# Mutating a nanobody against a PqqD family protein

A helical glutamine lies at the centre of this site on a PqqD family protein from Halobacteriovorax, flanked by hydrophobic side chains and a nearby strand. The binder is a 121-residue nanobody. All structures and effects on binding described here are a model's predictions, plausible but unmeasured.

Target sequence: MFIKRGHYNKERTTDRSNPILNNPEGKSFQVTYMSAFIWEALDGETSINEISQKIEETSKVDKPELSNIVESIVHQLRDVGLVGRIG

Starting nanobody: QVQLVESGGGLVQPGGSLRLSCAASGIDVKYYTVGWYRQAPGKQRELVARSTVSSIIIYADSVKGRFTISRDNDKSTVYLQMNSLKPEDTAVYYCNIRNIGIKTGGADESWGQGTQVTVSS

Folding the sequences together gives this model.
């Protein structure tokens, strides 16, 4: 299970720019809107498959590779300290 | 931190073969777009081969049918098999790993230091 770490930098991202997330060590990362959506959904109880399904349903787009893309993004965010693993 | 170490370069005669390796530490290459680039003296760095997170493989026209990119996810290693080498393949070859979800912060891509390949009789 995965859980988000860090905080959304609302001071810089409130106006139409790509979101900025700060990891617990204080580093800032500009991320895609899709990455921020995925990050916000990681609460320690929601799976990659469930997040993928929600993106597919919300966008009304059938993307057979979407689950692989979401999984890759989760691990990329984890590699920079924006996602942790539980249990 | 991500570290990429290339190996397998050297001097080889025309028609010969080399296998380049890129060992990645700090990440699992399974979750990244990976590639090989090359730069000959006085020229710009150019794409040789790329393997995306969705397993789409792209080759430069000049190497199609001669070069093969592959990865071993268990070893977090990327390979370039180079057959039928020509003098125009002489260059420094660089391993590249790309993030798809992060745009800045120094995490969008990583490069190795390069390995020299020289094709000469």
């Amino acid at each position: 299970m995965f859980i988000k770490r860090g905080h959304y930098n609302k001071e810089r991202t409130t106006d139409r720019s790509n979101p900025i997330l700060n990891n617990p060590e204080g580093k800032s990362f500009q991320v895609t809107y899709m990455s921020a959506f995925i990050w916000e959904a990681l609460d320690g109880e929601t799976s990659i498959n469930e997040i993928s399904q929600k993106i597919e349903e919300t966008s009304k787009v059938d993307k057979p590779e979407l689950s692989n893309i979401v999984e890759s993004i989760v691990h990329q965010l984890r590699d920079v300290g924006l996602v942790g693993r539980i249990g | 931190q991500v570290q990429l170490v290339e190996s397998g370069g050297g001097l080889v005669q025309p028609g010969g073969s080399l296998r380049l390796s890129c060992a990645a530490s700090g990440i699992d290459v399974k979750y990244y777009t990976v590639g090989w680039y090359r730069q000959a003296p006085g020229k710009q760095r150019e794409l040789v081969a790329r393997s995306t997170v969705s397993s789409i493989i792209i080759y430069a026209d000049s190497v199609k049918g001669r070069f093969t990119i592959s990865r071993d996810n268990d070893k977090s290693t990327v390979y370039l098999q180079m057959n039928s080498l020509k003098p125009e393949d002489t260059a420094v070859y660089y391993c590249n790993i790309r993030n798809i979800g992060i745009k800045t912060g120094g995490a969008d891509e990583s490069w190795g230091q390069g390995t020299q390949v020289t094709v000469s009789s």

Numbering is sequential along each chain and follows no antibody scheme. The glutamine, target Gln76, initially meets Tyr31 and Tyr32 of the binder's CDR1 and Asn99, Ile100 and Gly101 of its CDR3, which continues along the target strand at Phe29 and Gln30. Each variant is made from the running best and compared with it, and mutations always refer to the binder.

## 1. Positions 54 and 101

Ser54Asn + Gly101Pro is predicted to weaken binding, and no reliable pose emerges. Ser54 in CDR2 only grazes target Glu65, whereas the Gly101 backbone hydrogen-bonds to target Thr32, Ser35 and Gln76. Proline lacks an amide hydrogen and restricts the backbone, making it the likelier cause.

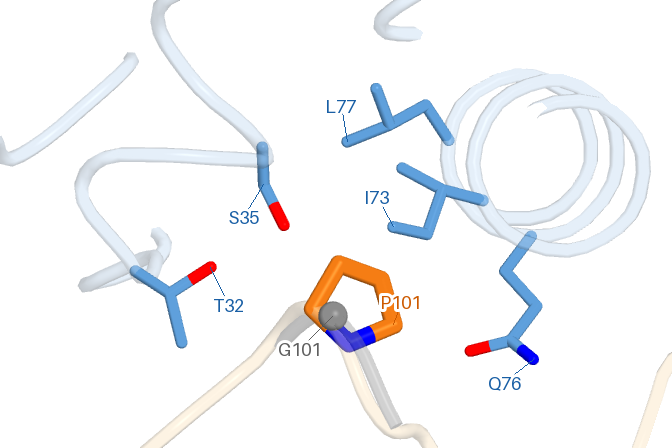
Gly101Pro near target Thr32, Ser35 and Gln76, with the old side chain gray, the new one orange and target residues blue. Here and below, any dashes link polar atoms that lie close in one sampled model; the discussion ignores those that don't recur across predictions.

## 2. Positions 31 and 32

With Tyr31Ile + Tyr32Thr, the modelled interface deteriorates sharply. Tyr31 normally rests against target Glu71, Ser72 and His75, while Tyr32 leans on target Gln76 and hydrogen-bonds to Asp79. Short, branched replacements probably cannot cover this helical face, and the binder's placement becomes uncertain.

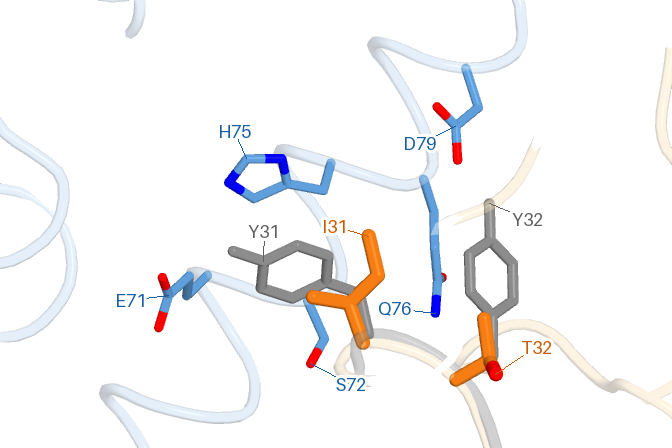
Tyr31Ile + Tyr32Thr, overlaid on the earlier pose, beside target Glu71, His75 and Asp79.

## 3. Positions 31 and 104

Tyr31His + Thr104Leu is predicted to destabilize the complex greatly, leaving no dependable pose. Histidine offers the helix a smaller, more polar ring. Leucine removes the hydroxyl of Thr104, a residue that pairs with the backbone of target Gln30 and adds a side-chain hydrogen bond to it. Either loss could matter.

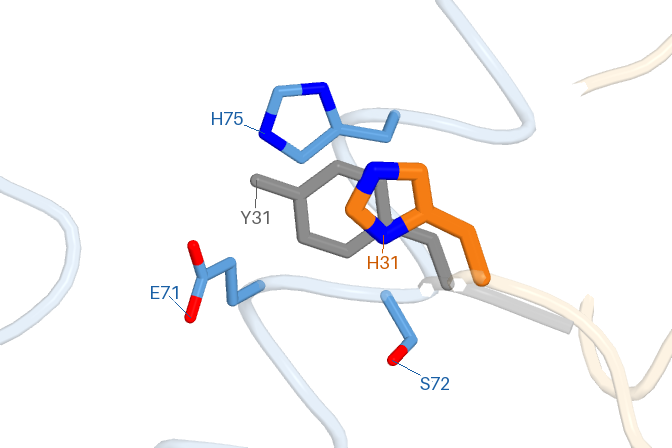
Tyr31His beside target Glu71, Ser72 and His75.

## 4. Positions 32 and 103

The modelled interaction gets much weaker with Tyr32Phe + Lys103Phe, and the docking is unresolved. Phenylalanine cannot reproduce the hydrogen bond from Tyr32 to target Asp79. Lys103 pairs with the backbone of target Gln30 and lies against Thr32, where a rigid ring may fit less readily than a flexible chain.

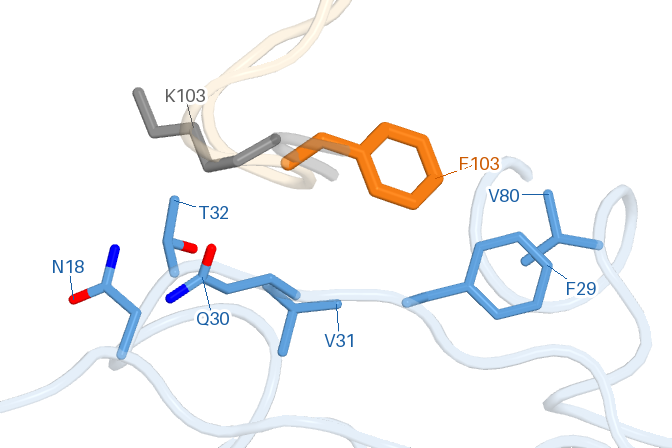
Lys103Phe near target Phe29, Gln30 and Thr32.

## 5. Positions 98 and 101

Arg98Phe + Gly101Glu is predicted to weaken binding severely. Arg98 only brushes target Gln76, but Gly101 sits close between target Thr32, Ser35 and Gln76. The model cannot place this variant with confidence, which, as with proline, suggests little room for a side chain at 101.

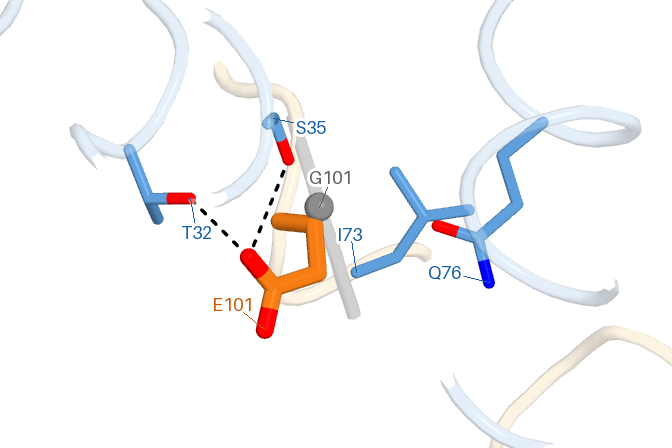
Gly101Glu among target Thr32, Ser35, Ile73 and Gln76.

## 6. Positions 54 and 105

With Ser54Gly + Gly105Pro, the modelled interface improves, and this variant becomes the running best. Position 54 still only skims target Glu65, and Pro105 gives up glycine's faint contacts with target Lys27, Ser28 and Phe29. Binder Val53, however, now reaches target Ile69. Glycine may let CDR2 settle closer, or proline may stiffen CDR3; their effects are not separated.

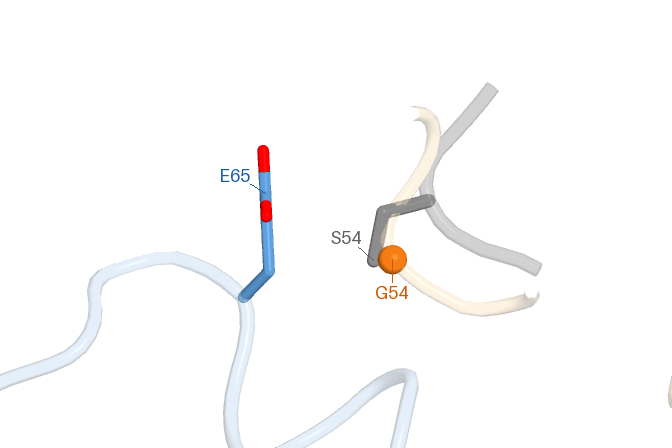
Ser54Gly beside target Glu65.

## 7. Positions 31 and 100

Tyr31Phe + Ile100Leu makes the modelled interaction weaker. Phe31 still covers target Glu71, Ser72 and His75, Leu100 still meets target Ile73, and both keep their backbone hydrogen bonds to Gln76. The contacts do not explain the decline, although the missing hydroxyl or altered branching could contribute.

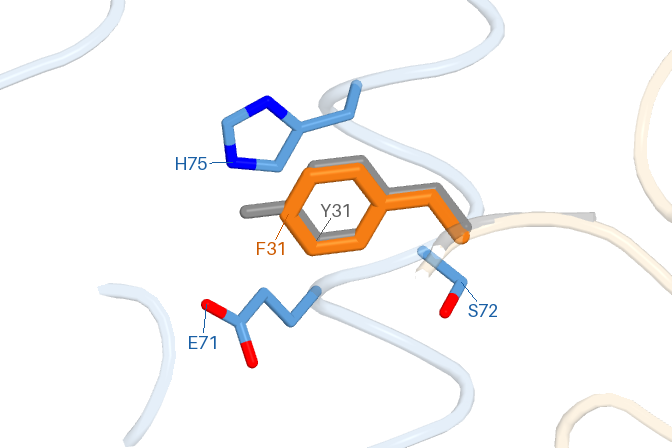
Tyr31Phe against target Glu71, Ser72 and His75.

## 8. Positions 100 and 104

Ile100Ala + Thr104Gln is predicted to destabilize the complex markedly, and the pose becomes unreliable. Alanine removes most of the hydrophobic surface that Ile100 presents to target Ile73. Glutamine remains polar but is probably too long to copy threonine's hydrogen bond to the target Gln30 backbone.

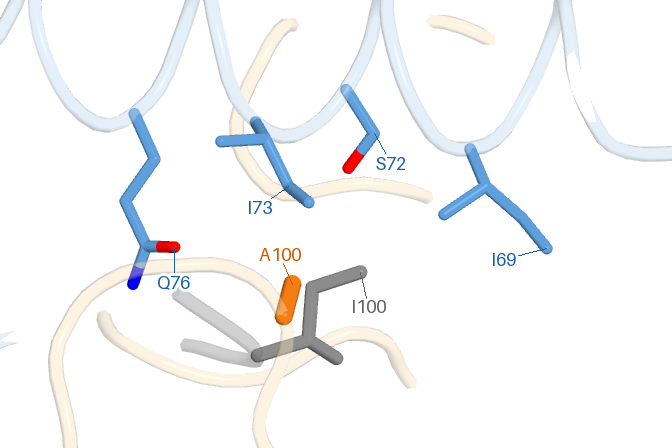
Ile100Ala near target Ile69, Ile73 and Gln76.

## 9. Positions 30 and 31

Under Lys30Leu + Tyr31Leu, the modelled interface deteriorates badly, with no trustworthy binding mode. Lys30 has only glancing contact with target Ser72, so suspicion falls on position 31, where leucine lacks the broad, flat surface that tyrosine lays against the helix.

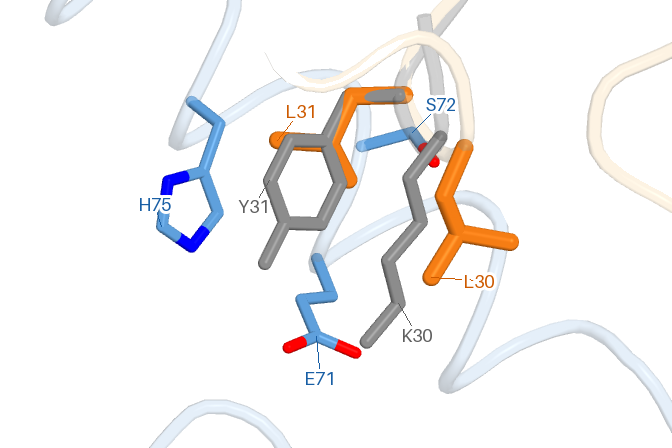
Lys30Leu + Tyr31Leu, overlaid on the earlier pose, near target Glu71, Ser72 and His75.

## 10. Positions 30 and 31

Lys30Tyr + Tyr31Leu is predicted to weaken binding greatly. The pose is again undetermined, so a tyrosine one position earlier does not make up for the ring removed from target Glu71, Ser72 and His75. The shared leucine is the simplest explanation for both variants, though both also lose Lys30.

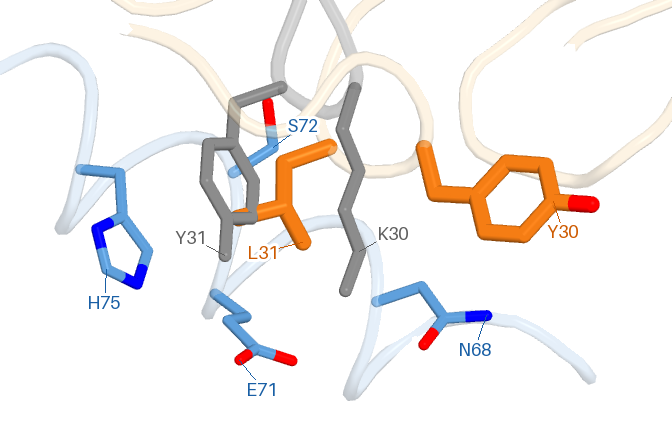
Lys30Tyr + Tyr31Leu near target Asn68, Glu71, Ser72 and His75.

## 11. Positions 99 and 101

For Asn99Tyr + Gly101His, the modelled interaction gets far weaker and no clear pose forms. Asn99 lies against target Gln76, and Gly101 hydrogen-bonds to it. Histidine probably crowds the glycine's narrow site, so this result says little about a ring at 99.

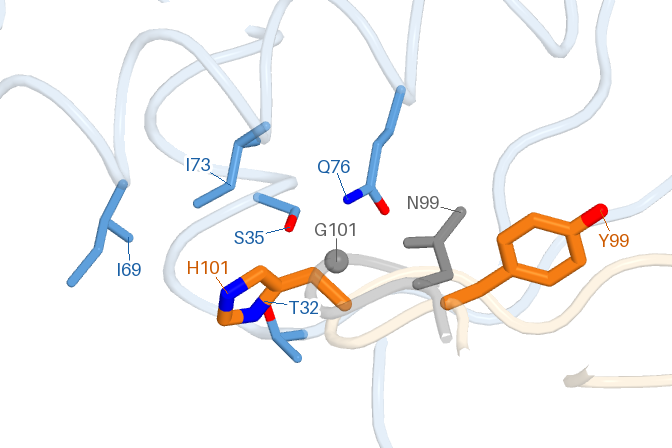
Asn99Tyr + Gly101His near target Thr32, Ser35 and Gln76.

## 12. Positions 54 and 104

Gly54Trp + Thr104Val is predicted to destabilize the complex severely, leaving its arrangement uncertain. Valine matches threonine's shape but has no hydroxyl to offer the target Gln30 backbone. That hydrogen bond may be important, but tryptophan's bulk near target Glu65 could also be responsible.

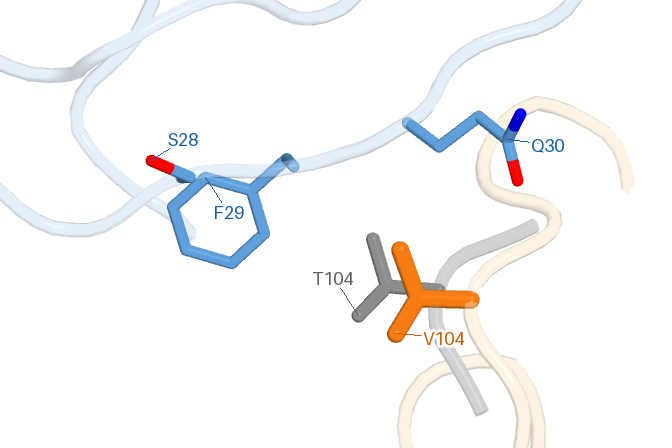
Thr104Val beside target Ser28, Phe29 and Gln30.

## 13. Positions 99 and 100

Asn99Phe + Ile100Val is predicted to strengthen binding, and both mutations enter the running best. Phe99 keeps the contact with target Gln76 and extends to Val80, while Val100 retains the packing on target Ile73 and the backbone bond to Gln76. The added hydrophobic contact plausibly outweighs the loss of side-chain packing between binder Lys103 and target Gln30.

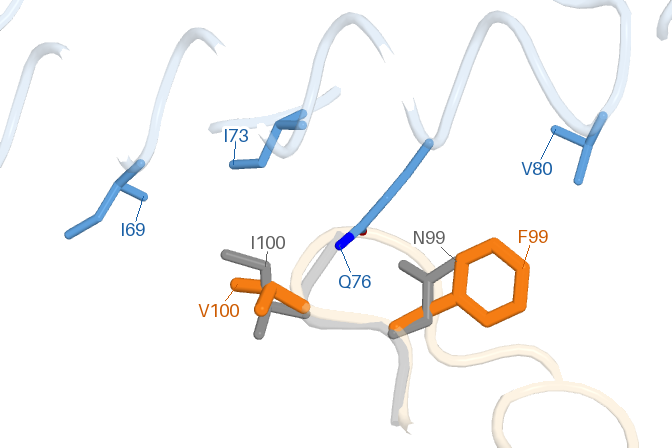
Asn99Phe + Ile100Val near target Ile73, Gln76 and Val80.

## 14. Positions 55 and 99

With Ser55Lys + Phe99Leu, the modelled interface deteriorates. Leu99 still meets target Gln76 but no longer reaches Val80, supporting the idea that the ring's reach matters. Lys55 gains only a fleeting contact with target Asn68, where serine had no consistent partner.

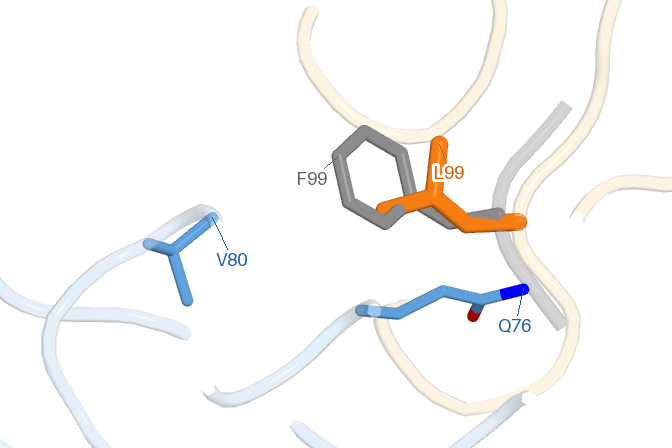
Phe99Leu beside target Gln76 and Val80.

## 15. Positions 53 and 102

Val53Asp + Ile102Ser makes the modelled interaction much weaker, and the binder cannot be placed reliably. In the running best, Val53 lies against target Ile69 and Ser72, and Ile102 against target Leu77 and Val80. Both replacements bring polar groups to largely hydrophobic surfaces, which probably repay little of the cost of shedding water.

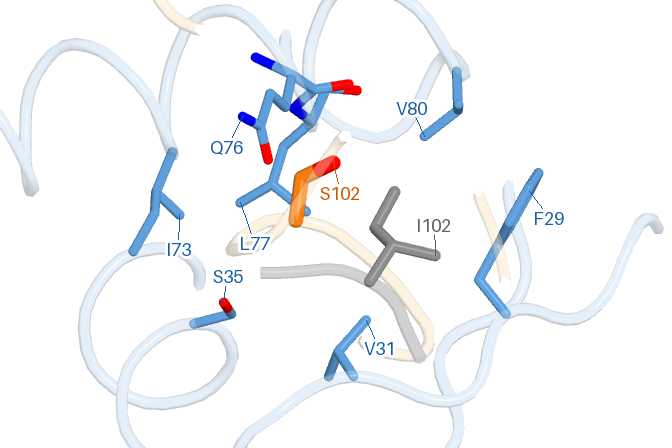
Ile102Ser, overlaid on the earlier pose, near target Phe29, Leu77 and Val80.

## 16. Positions 30 and 102

Lys30Met + Ile102Val is predicted to weaken binding substantially. Met30 grazes target Ser72 much as lysine does, though it loses a faint contact with Glu71. Val102, one carbon smaller than isoleucine, trades firm packing on target Leu77 and Val80 for loose contacts with Phe29, Gln30, Val31, Gln76 and Leu77. This hollow appears to need filling as well as hydrophobicity.

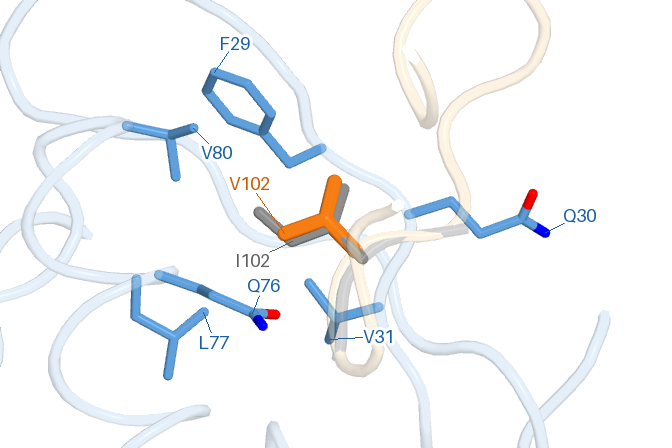
Ile102Val among target Phe29, Val31, Leu77 and Val80.

## 17. Positions 58 and 107

Ile58Asn + Ala107Ile is predicted to stabilize the complex, giving a new running best. Ala107 touches target Phe29 in the starting design but has since lost steady contact, and the larger isoleucine restores packing against that ring. This is the likelier source of the gain, since position 58 in CDR2 has no consistent target contact before or after.

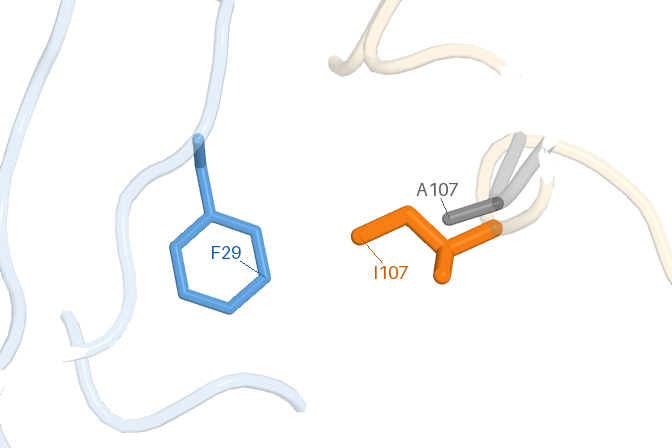
Ala107Ile beside target Phe29.

## 18. Positions 27 and 103

With Ile27Glu + Lys103Ser, the modelled interface deteriorates steeply and the pose is left in doubt. Ile27 in CDR1 lies just within reach of target Asp79, which may repel glutamate. Serine could in principle keep the backbone pairing with target Gln30, but lacks the long chain that Lys103 rests on target Thr32.

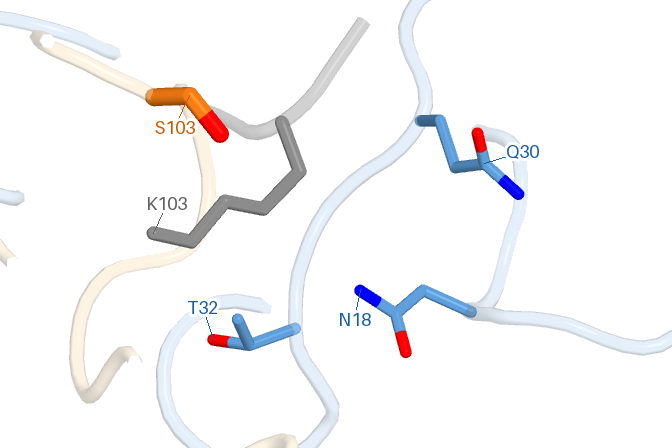
Lys103Ser near target Asn18, Gln30 and Thr32.

## 19. Positions 31 and 32

Tyr31Arg + Tyr32Gly is predicted to weaken binding drastically, with no convincing pose. Arginine might pair with target Glu71, but it replaces the ring that covers the helix, and glycine removes both the side-chain packing on target Gln76 and the hydrogen bond to Asp79.

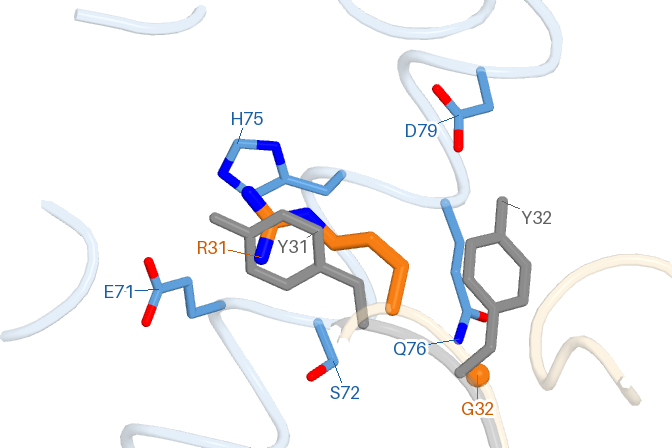
Tyr31Arg + Tyr32Gly, overlaid on the earlier pose, beside target Glu71, Gln76 and Asp79.

## What the predictions favor

The best design overall is variant 17, carrying Ser54Gly + Ile58Asn + Asn99Phe + Ile100Val + Gly105Pro + Ala107Ile. Its interface is modelled with confidence, and it is predicted to bind far more strongly than the starting nanobody.

Final nanobody: QVQLVESGGGLVQPGGSLRLSCAASGIDVKYYTVGWYRQAPGKQRELVARSTVGSIINYADSVKGRFTISRDNDKSTVYLQMNSLKPEDTAVYYCNIRFVGIKTPGIDESWGQGTQVTVSS

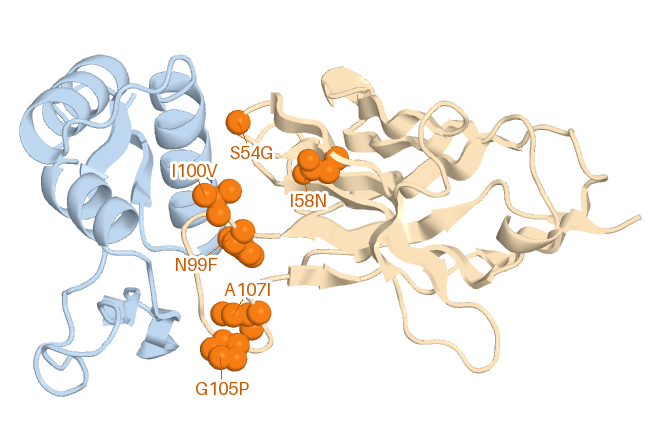
The final complex, with the target pale blue, the binder pale orange and side chains that differ from the start as orange spheres.

Because mutations come in pairs, individual preferences remain inferences. The predictions favor a binder that surrounds target Gln76 with backbone hydrogen bonds from positions 31, 100 and 101, with glycine at 101. They favor tyrosines at 31 and 32, one covering target Glu71, Ser72 and His75 and the other bonding to Asp79. Along the target strand, Lys103 and Thr104 pair with the Gln30 backbone, the threonine also contributing its hydroxyl.

Around this polar core, the models prefer hydrophobic side chains of the right size: phenylalanine at 99 to reach target Val80, valine or isoleucine at 100 against Ile73, isoleucine at 102 among Phe29, Leu77 and Val80, and isoleucine at 107 on Phe29. CDR2 fares best with Val53 against the helix and glycine beside it. The predictions argue against adding a side chain at 101, replacing either CDR1 tyrosine, changing Lys103 or Thr104, shrinking Ile102, or placing polar groups against the target's hydrophobic patches.